# Reshaping a minibinder against PaaJ

The binder covers a stretch of beta strands, with neighbouring loops and helices, on phenylacetate-CoA oxygenase subunit PaaJ from Acidimicrobiales. Tryptophan, isoleucine and proline form a hydrophobic patch there, bordered by polar side chains. All structures and outcomes here are computed, not measured.

Target: MSSVPATTVVDQVRRAVASVDDPEYPGVSIADLGLVETIEVEDGSDGPVAVVGLIPTFSGCPALDMIATDVQHAVTALTDVRDCDVRWLSGPVWSTARMSPAATASLADQYTVVLRRKDGGLRCPVCGSDDVAVQSDAGPTRCRAIAWCASCRNPVEVMR

Starting binder, 93 residues: SEEERKRKIIEGLKELVKFFEKHATDEEQKLYIEALKNNVKIKGPSLKEVRRAVRQSYMIAGLHAYLNPKLKDEIKEAFKKQGLDKGLPFYLQ

Modelled complex:
Amino acid sequence: MSSVPATTVVDQVRRAVASVDDPEYPGVSIADLGLVETIEVEDGSDGPVAVVGLIPTFSGCPALDMIATDVQHAVTALTDVRDCDVRWLSGPVWSTARMSPAATASLADQYTVVLRRKDGGLRCPVCGSDDVAVQSDAGPTRCRAIAWCASCRNPVEVMR
Amino acid sequence: SEEERKRKIIEGLKELVKFFEKHATDEEQKLYIEALKNNVKIKGPSLKEVRRAVRQSYMIAGLHAYLNPKLKDEIKEAFKKQGLDKGLPFYLQ
Repeated sequence: MSSVPATTVVDQVRRAVASVDDPEYPGVSIADLGLVETIEVEDGSDGPVAVVGLIPTFSGCPALDMIATDVQHAVTALTDVRDCDVRWLSGPVWSTARMSPAATASLADQYTVVLRRKDGGLRCPVCGSDDVAVQSDAGPTRCRAIAWCASCRNPVEVMR
Repeated sequence: SEEERKRKIIEGLKELVKFFEKHATDEEQKLYIEALKNNVKIKGPSLKEVRRAVRQSYMIAGLHAYLNPKLKDEIKEAFKKQGLDKGLPFYLQ
């Protein structure tokens, strides 16, 4: 009888969750940032309940409550979903490998935010130089560090 | 027009530089303000260059508020006066 509804509802939930942007990066979704780990839909007597598991890039980030609220709002706006339970998971540990190429490009191009490379190096998103050094781990937000490019003399932010 | 909008933004950023200089006490603040000053002097800036300068102003604002939390309301008012407050990051609002 319900051979399709739960599967279709899961797809609706996935799309709704993917519509949620990180408040630090408007236009970059939490899905593209690699924050979405699990999406499940449980069948209840009164209708489907979504269970969304998220992982944070940094557990002290003040944006986490806003993200959870936005996910709940986006998912409960679906007519086929009765409720949404958002859970911040303790694992896996977030890493830059979880980001989509589009998110990586957007952070560099639109926000001048860099990711550490595998070798620990930083590349300036403004001029392409490797002459970039972290100035402070305590940047304007707790989610990012500040680095300085000595080549073009611009500050850049580094994702923690 | 796009050119008129870019010009208005750059003029606002120049006013924000004055505000930042008035309240800067730390060498990192002064370094980042110098970078913004150079970026607002670019003649005929591209939209990407204007956006970068705006993002730098938000980063400097955040550093000012981090080092002096009681300045947060003055920062928001300074940005509002220039029409740049609606793009402020959530942690400054």

Each mutant is built from and compared with the incumbent, the best design so far.

## L31Q

Binder L31, in helix 2, rests against target W148. Should we expect L31Q to improve the binder?

Result: No, expect no meaningful change.

Glutamine keeps that contact, and both it and binder Y32 gain hydrogen bonds to target Q135. Leucine seems dispensable, but the starting design remains the incumbent.

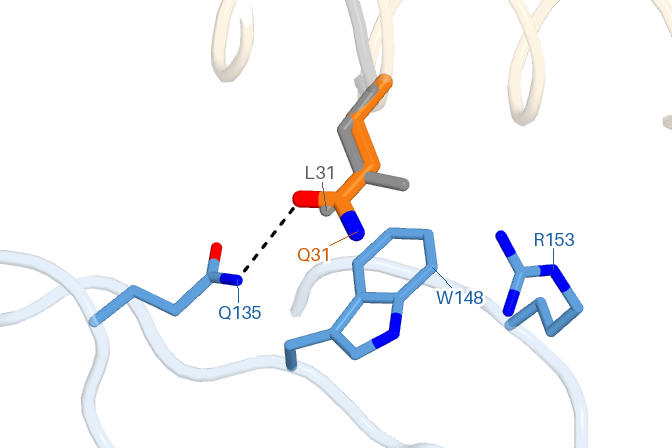
L31Q beside target Q135, W148 and R153, with the old side chain gray, the new orange and the target blue. In every panel, a dashed line is a polar contact in that particular model; a bond that most other predictions lack is treated as absent in the text.

## M59K

Binder M59, in helix 3, touches target I146, P155 and E157. Does M59K enhance binding?

Result: No, predicted binding is diminished.

Lysine forms a salt bridge with E157 but leaves the other two, and packing thins elsewhere. The charge pair probably cannot repay the lost hydrophobic contact.

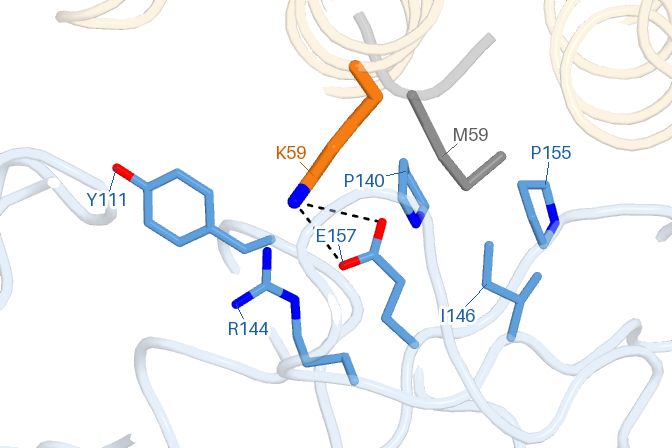
M59K near target I146, P155 and E157.

## F90V

Binder loop residue F90 covers target P23, E24, P62, A63 and M66. Is F90V tolerated?

Result: Yes, with predicted affinity unchanged.

Valine retains all but A63 and adds a backbone hydrogen bond to E24, suggesting the ring is optional.

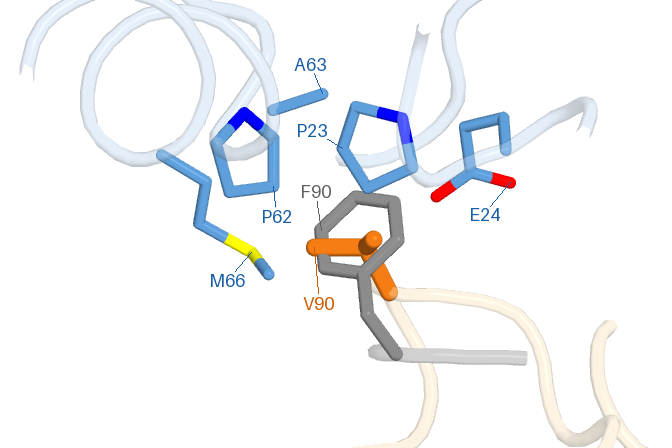
F90V near target P23, E24, P62 and M66.

## A35P, Q56S and Y91F

Binder A35 (helix 2) touches target W148, Q56 (helix 3) meets target N154 and P155, and Y91 (loop) lies against target P140 and T141. What would you anticipate from A35P, Q56S and Y91F together?

Result: A large predicted decline.

The binder cannot be placed reliably, so contacts cannot apportion blame.

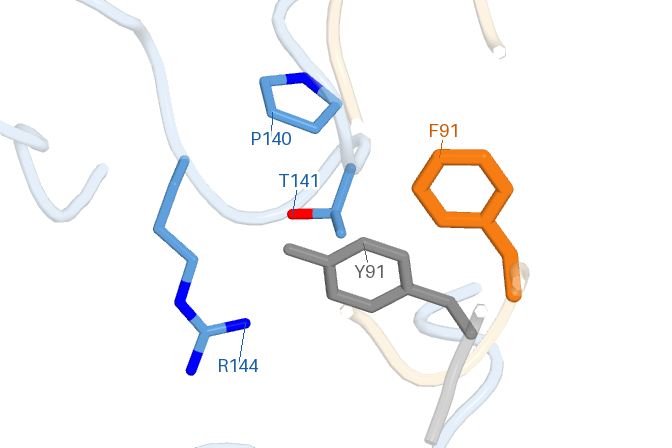
Y91F near target P140, T141 and R144.

## K48M

Binder K48, in helix 3, forms a salt bridge with target D109. What does K48M do?

Result: It leaves predicted binding unchanged.

Methionine finds no lasting partner. The bridge apparently adds little, as is common when water competes for charges.

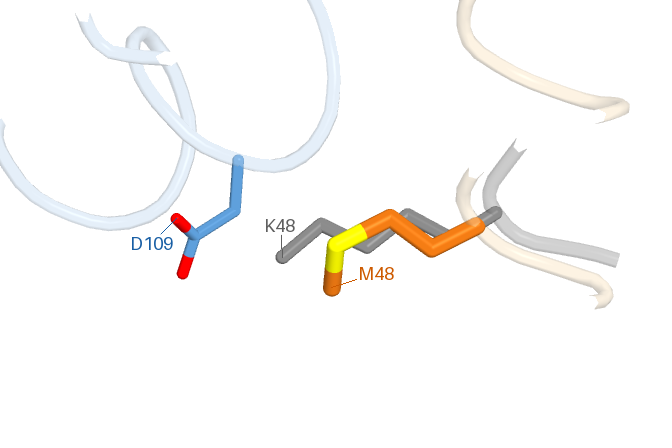
K48M beside target D109.

## A35P

Binder A35 sits against target W148. What is A35P alone likely to do to binding?

Result: Likely diminish it sharply.

No dependable pose emerges. Proline lacks a backbone NH and may distort helix 2. This change could explain the earlier triple mutant's decline, though it does not clear the other two.

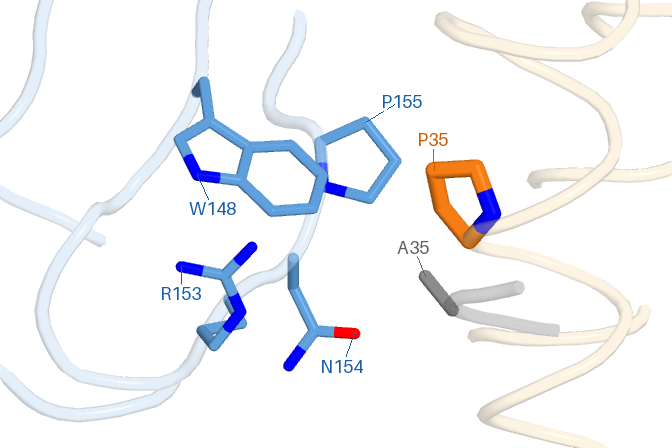
A35P near target W148, R153, N154 and P155.

## E28P

Binder E28, in helix 2, grazes target Q135 and S136. Should we expect E28P to help?

Result: No, expect much the same binding.

Proline makes no stable contact, while binder Y32 engages target Q135. Proline is probably easier to accommodate this early in the helix.

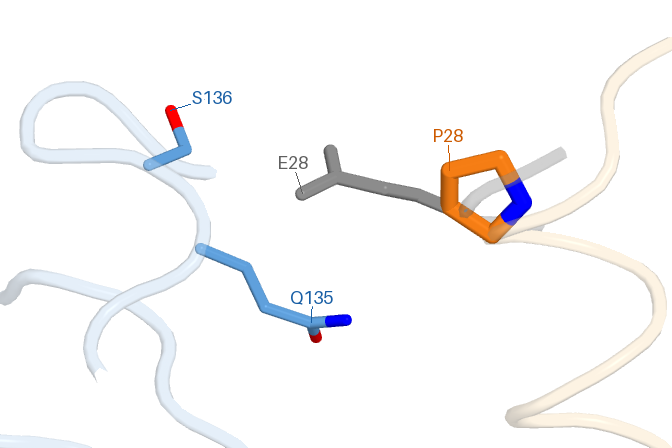
E28P near target Q135 and S136.

## A35V, G62T and Y91D

Binder A35 touches target W148, G62 (helix 3) skims target P140, and Y91 meets target P140 and T141. Do A35V, G62T and Y91D enhance binding?

Result: No, predicted binding is greatly diminished.

Valine adds target P155 and threonine settles against P140, but aspartate abandons the tyrosine's contacts. Losing that ring could be responsible, as could putting beta-branched residues in helices.

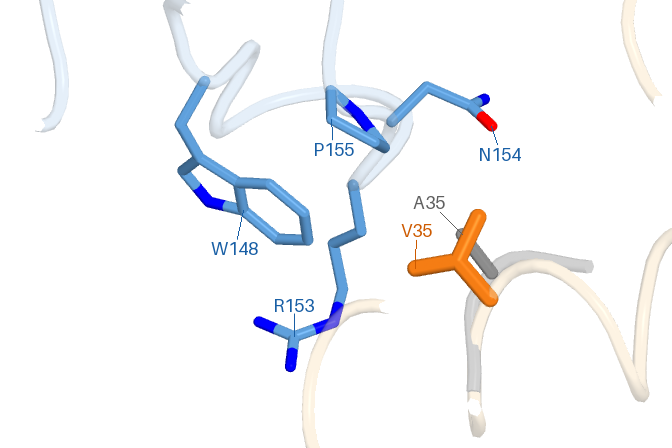
A35V near target W148 and P155.

## F90R

Binder F90 spans the patch around target P23 and M66. Is F90R tolerated?

Result: Yes, modelled affinity holds steady.

Arginine keeps those two partners, drops the others and forms a salt bridge with target D70, which may compensate.

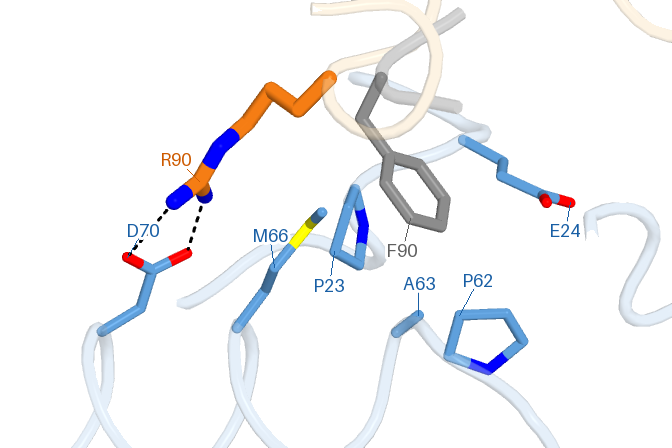
F90R near target P23, M66 and D70.

## Y32L, N39H and K48Y

In binder helix 2, Y32 lies across target I146, W148 and P155, and N39 hydrogen-bonds to target N154. Binder K48 pairs with target D109. What would you anticipate from Y32L, N39H and K48Y?

Result: A steep predicted decline.

The binder's placement becomes uncertain. Since the salt bridge was expendable earlier, the helix 2 changes are plausible suspects, but neither is isolated.

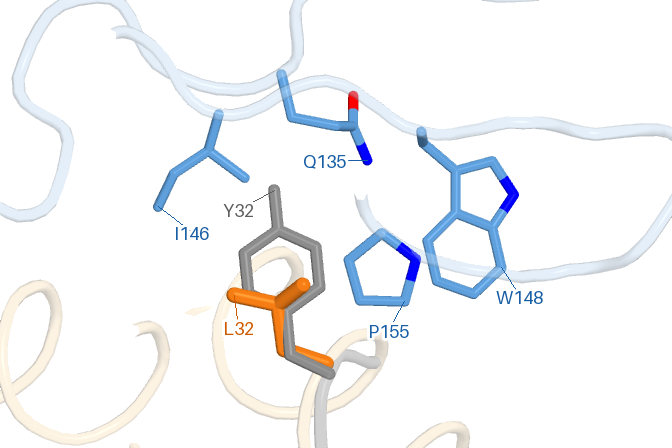
Y32L near target I146, W148 and P155.

## E28D, A35S and F90R

Binder E28 brushes target Q135, A35 meets target W148, and F90 covers the patch around target P23. What do E28D, A35S and F90R do?

Result: They leave computed binding about the same.

Serine keeps W148 and hydrogen-bonds to target N154 and the R153 backbone. Arginine again reaches target D70, and aspartate stays peripheral. The new polar bonds may only repay the cost of displacing water.

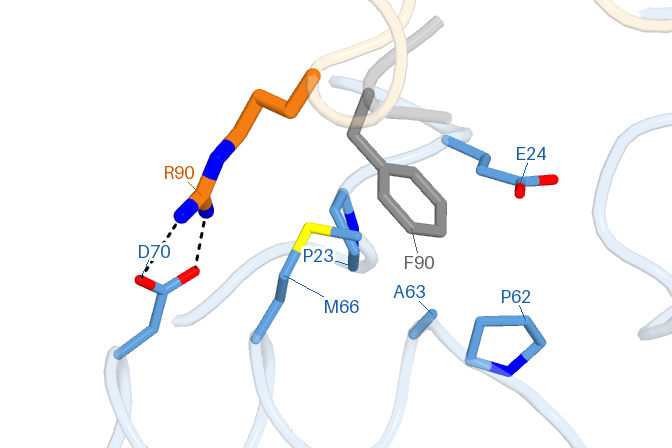
F90R beside target P23, M66 and D70.

## M59S, Y66E and F90H

Binder M59 contacts target I146, P155 and E157, Y66 (helix 3) just reaches target G139, and F90 covers target M66 and its surroundings. What are M59S, Y66E and F90H likely to do?

Result: Likely weaken binding greatly.

Serine trades its packing for a hydrogen bond to E157, glutamate grazes target A138, and histidine retains only target M66. Lost methionine packing would fit the M59K result, though the other changes may contribute.

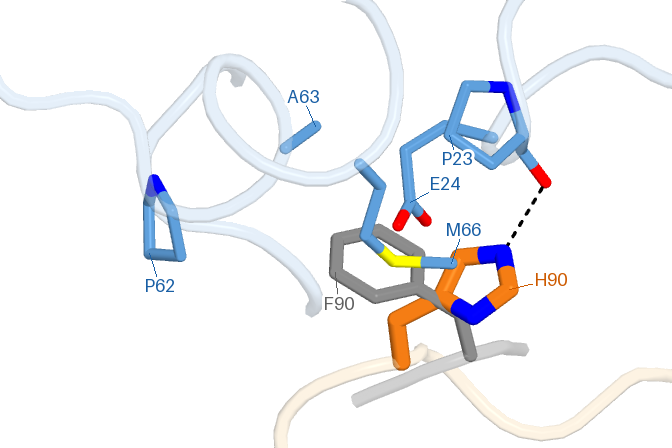
F90H near target P23, P62 and M66.

## F20Y

Binder F20, in helix 1, has no persistent target contact. Should we expect F20Y to improve things?

Result: No, expect no real difference.

Tyrosine also stays off the interface, presumably leaving its hydroxyl nothing to contribute.

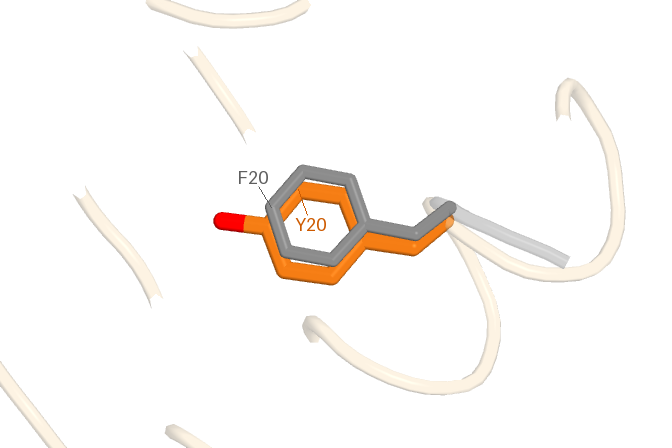
F20Y, with no target residue close enough to draw.

## L31K, G62P and Y91E

Binder L31 touches target W148, G62 skims target P140, and Y91 rests on target P140 and T141. Do L31K, G62P and Y91E enhance binding?

Result: No, predicted binding falls sharply.

There is no trustworthy pose to inspect. Proline within helix 3 and another acid replacing binder Y91 are both possible causes.

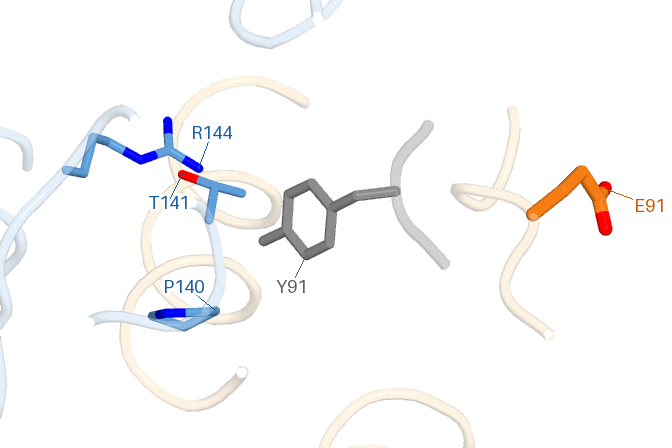
Y91E laid onto the incumbent's pose, near target P140, T141 and R144.

## F90H

Binder F90 contacts target P23, E24, P62, A63 and M66. Is F90H tolerated alone?

Result: Yes, expected affinity is unchanged.

Only the target M66 contact survives. That tolerance points toward M59S, Y66E or the combination as the earlier triple mutant's problem.

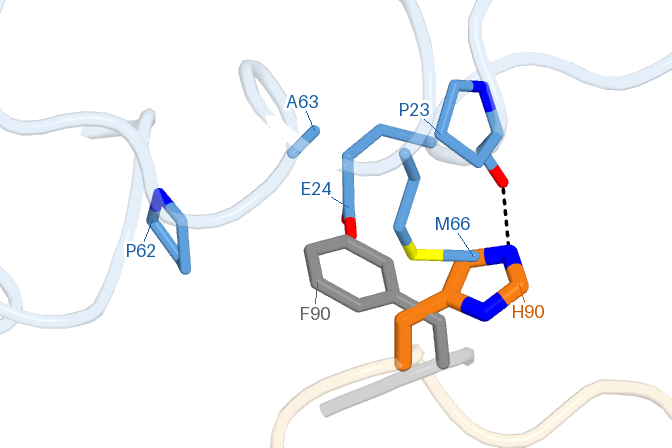
F90H beside target P23, P62 and M66.

## Y66K

Binder Y66 lightly brushes target G139. What would you anticipate from Y66K?

Result: A predicted improvement, making this mutant the incumbent.

Lysine hydrogen-bonds to the G139 backbone and lies against target P140, while binder E28 settles against target Q135. A flexible chain tipped with an amine probably suits the loop's carbonyl oxygens better than a rigid ring does.

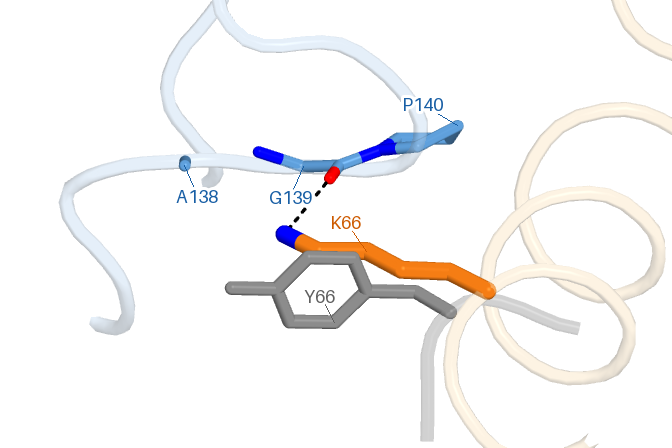
Y66K near target A138, G139 and P140.

## R7K, E28I and L31Q

In the incumbent carrying Y66K, R7 (helix 1) has no regular target partner, E28 touches target Q135, and L31 touches target W148. What do R7K, E28I and L31Q do?

Result: They enhance predicted binding, and all are kept.

Isoleucine reaches target I146, and glutamine hydrogen-bonds to Q135 while retaining W148. Binder Y32 gains hydrogen bonds to target Q135 and the A147 backbone, though binder M59 and K66 lose packing against target P140. L31Q alone was neutral in the starting design and binder K7 stays off the target, so E28I is a plausible but unproven driver.

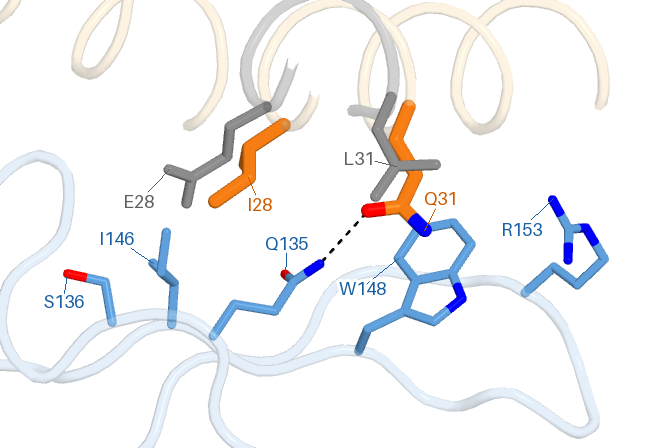
L31Q and E28I near target Q135, I146 and W148.

## What this target wants

The best design carries R7K, E28I, L31Q and Y66K. It is predicted to bind far better than the start, with a confidently modelled interface.

Final binder: SEEERKKKIIEGLKELVKFFEKHATDEIQKQYIEALKNNVKIKGPSLKEVRRAVRQSYMIAGLHAKLNPKLKDEIKEAFKKQGLDKGLPFYLQ

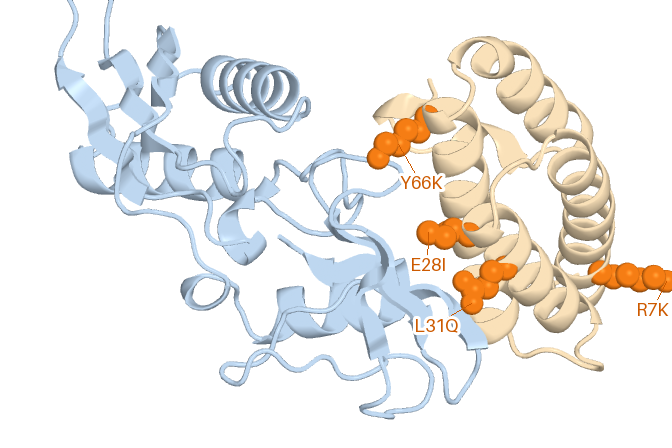
The final complex, with the target pale blue, the binder pale orange and changed side chains as orange spheres.

The predictions favor hydrophobic cover over target I146, W148 and P155, supplied by binder I28, Y32 and M59, with a small residue at 35. Around that patch, they favor hydrogen bonds: binder Q31 and Y32 to target Q135, binder N39 and Q56 to target N154, and binder K66 to the target backbone at A138 and G139. Binder Y91, lying against target P140, seems worth keeping, although it, Y32, N39 and Q56 are never changed alone.

Binder position 90 accepts varied side chains despite its broad contact, and position 48 can lose its charge. The predictions argue against proline at binder position 35 and against trading methionine's packing at 59 for a polar bond. Less certainly, they disfavor acids at 66 or 91 and threonine or proline at 62.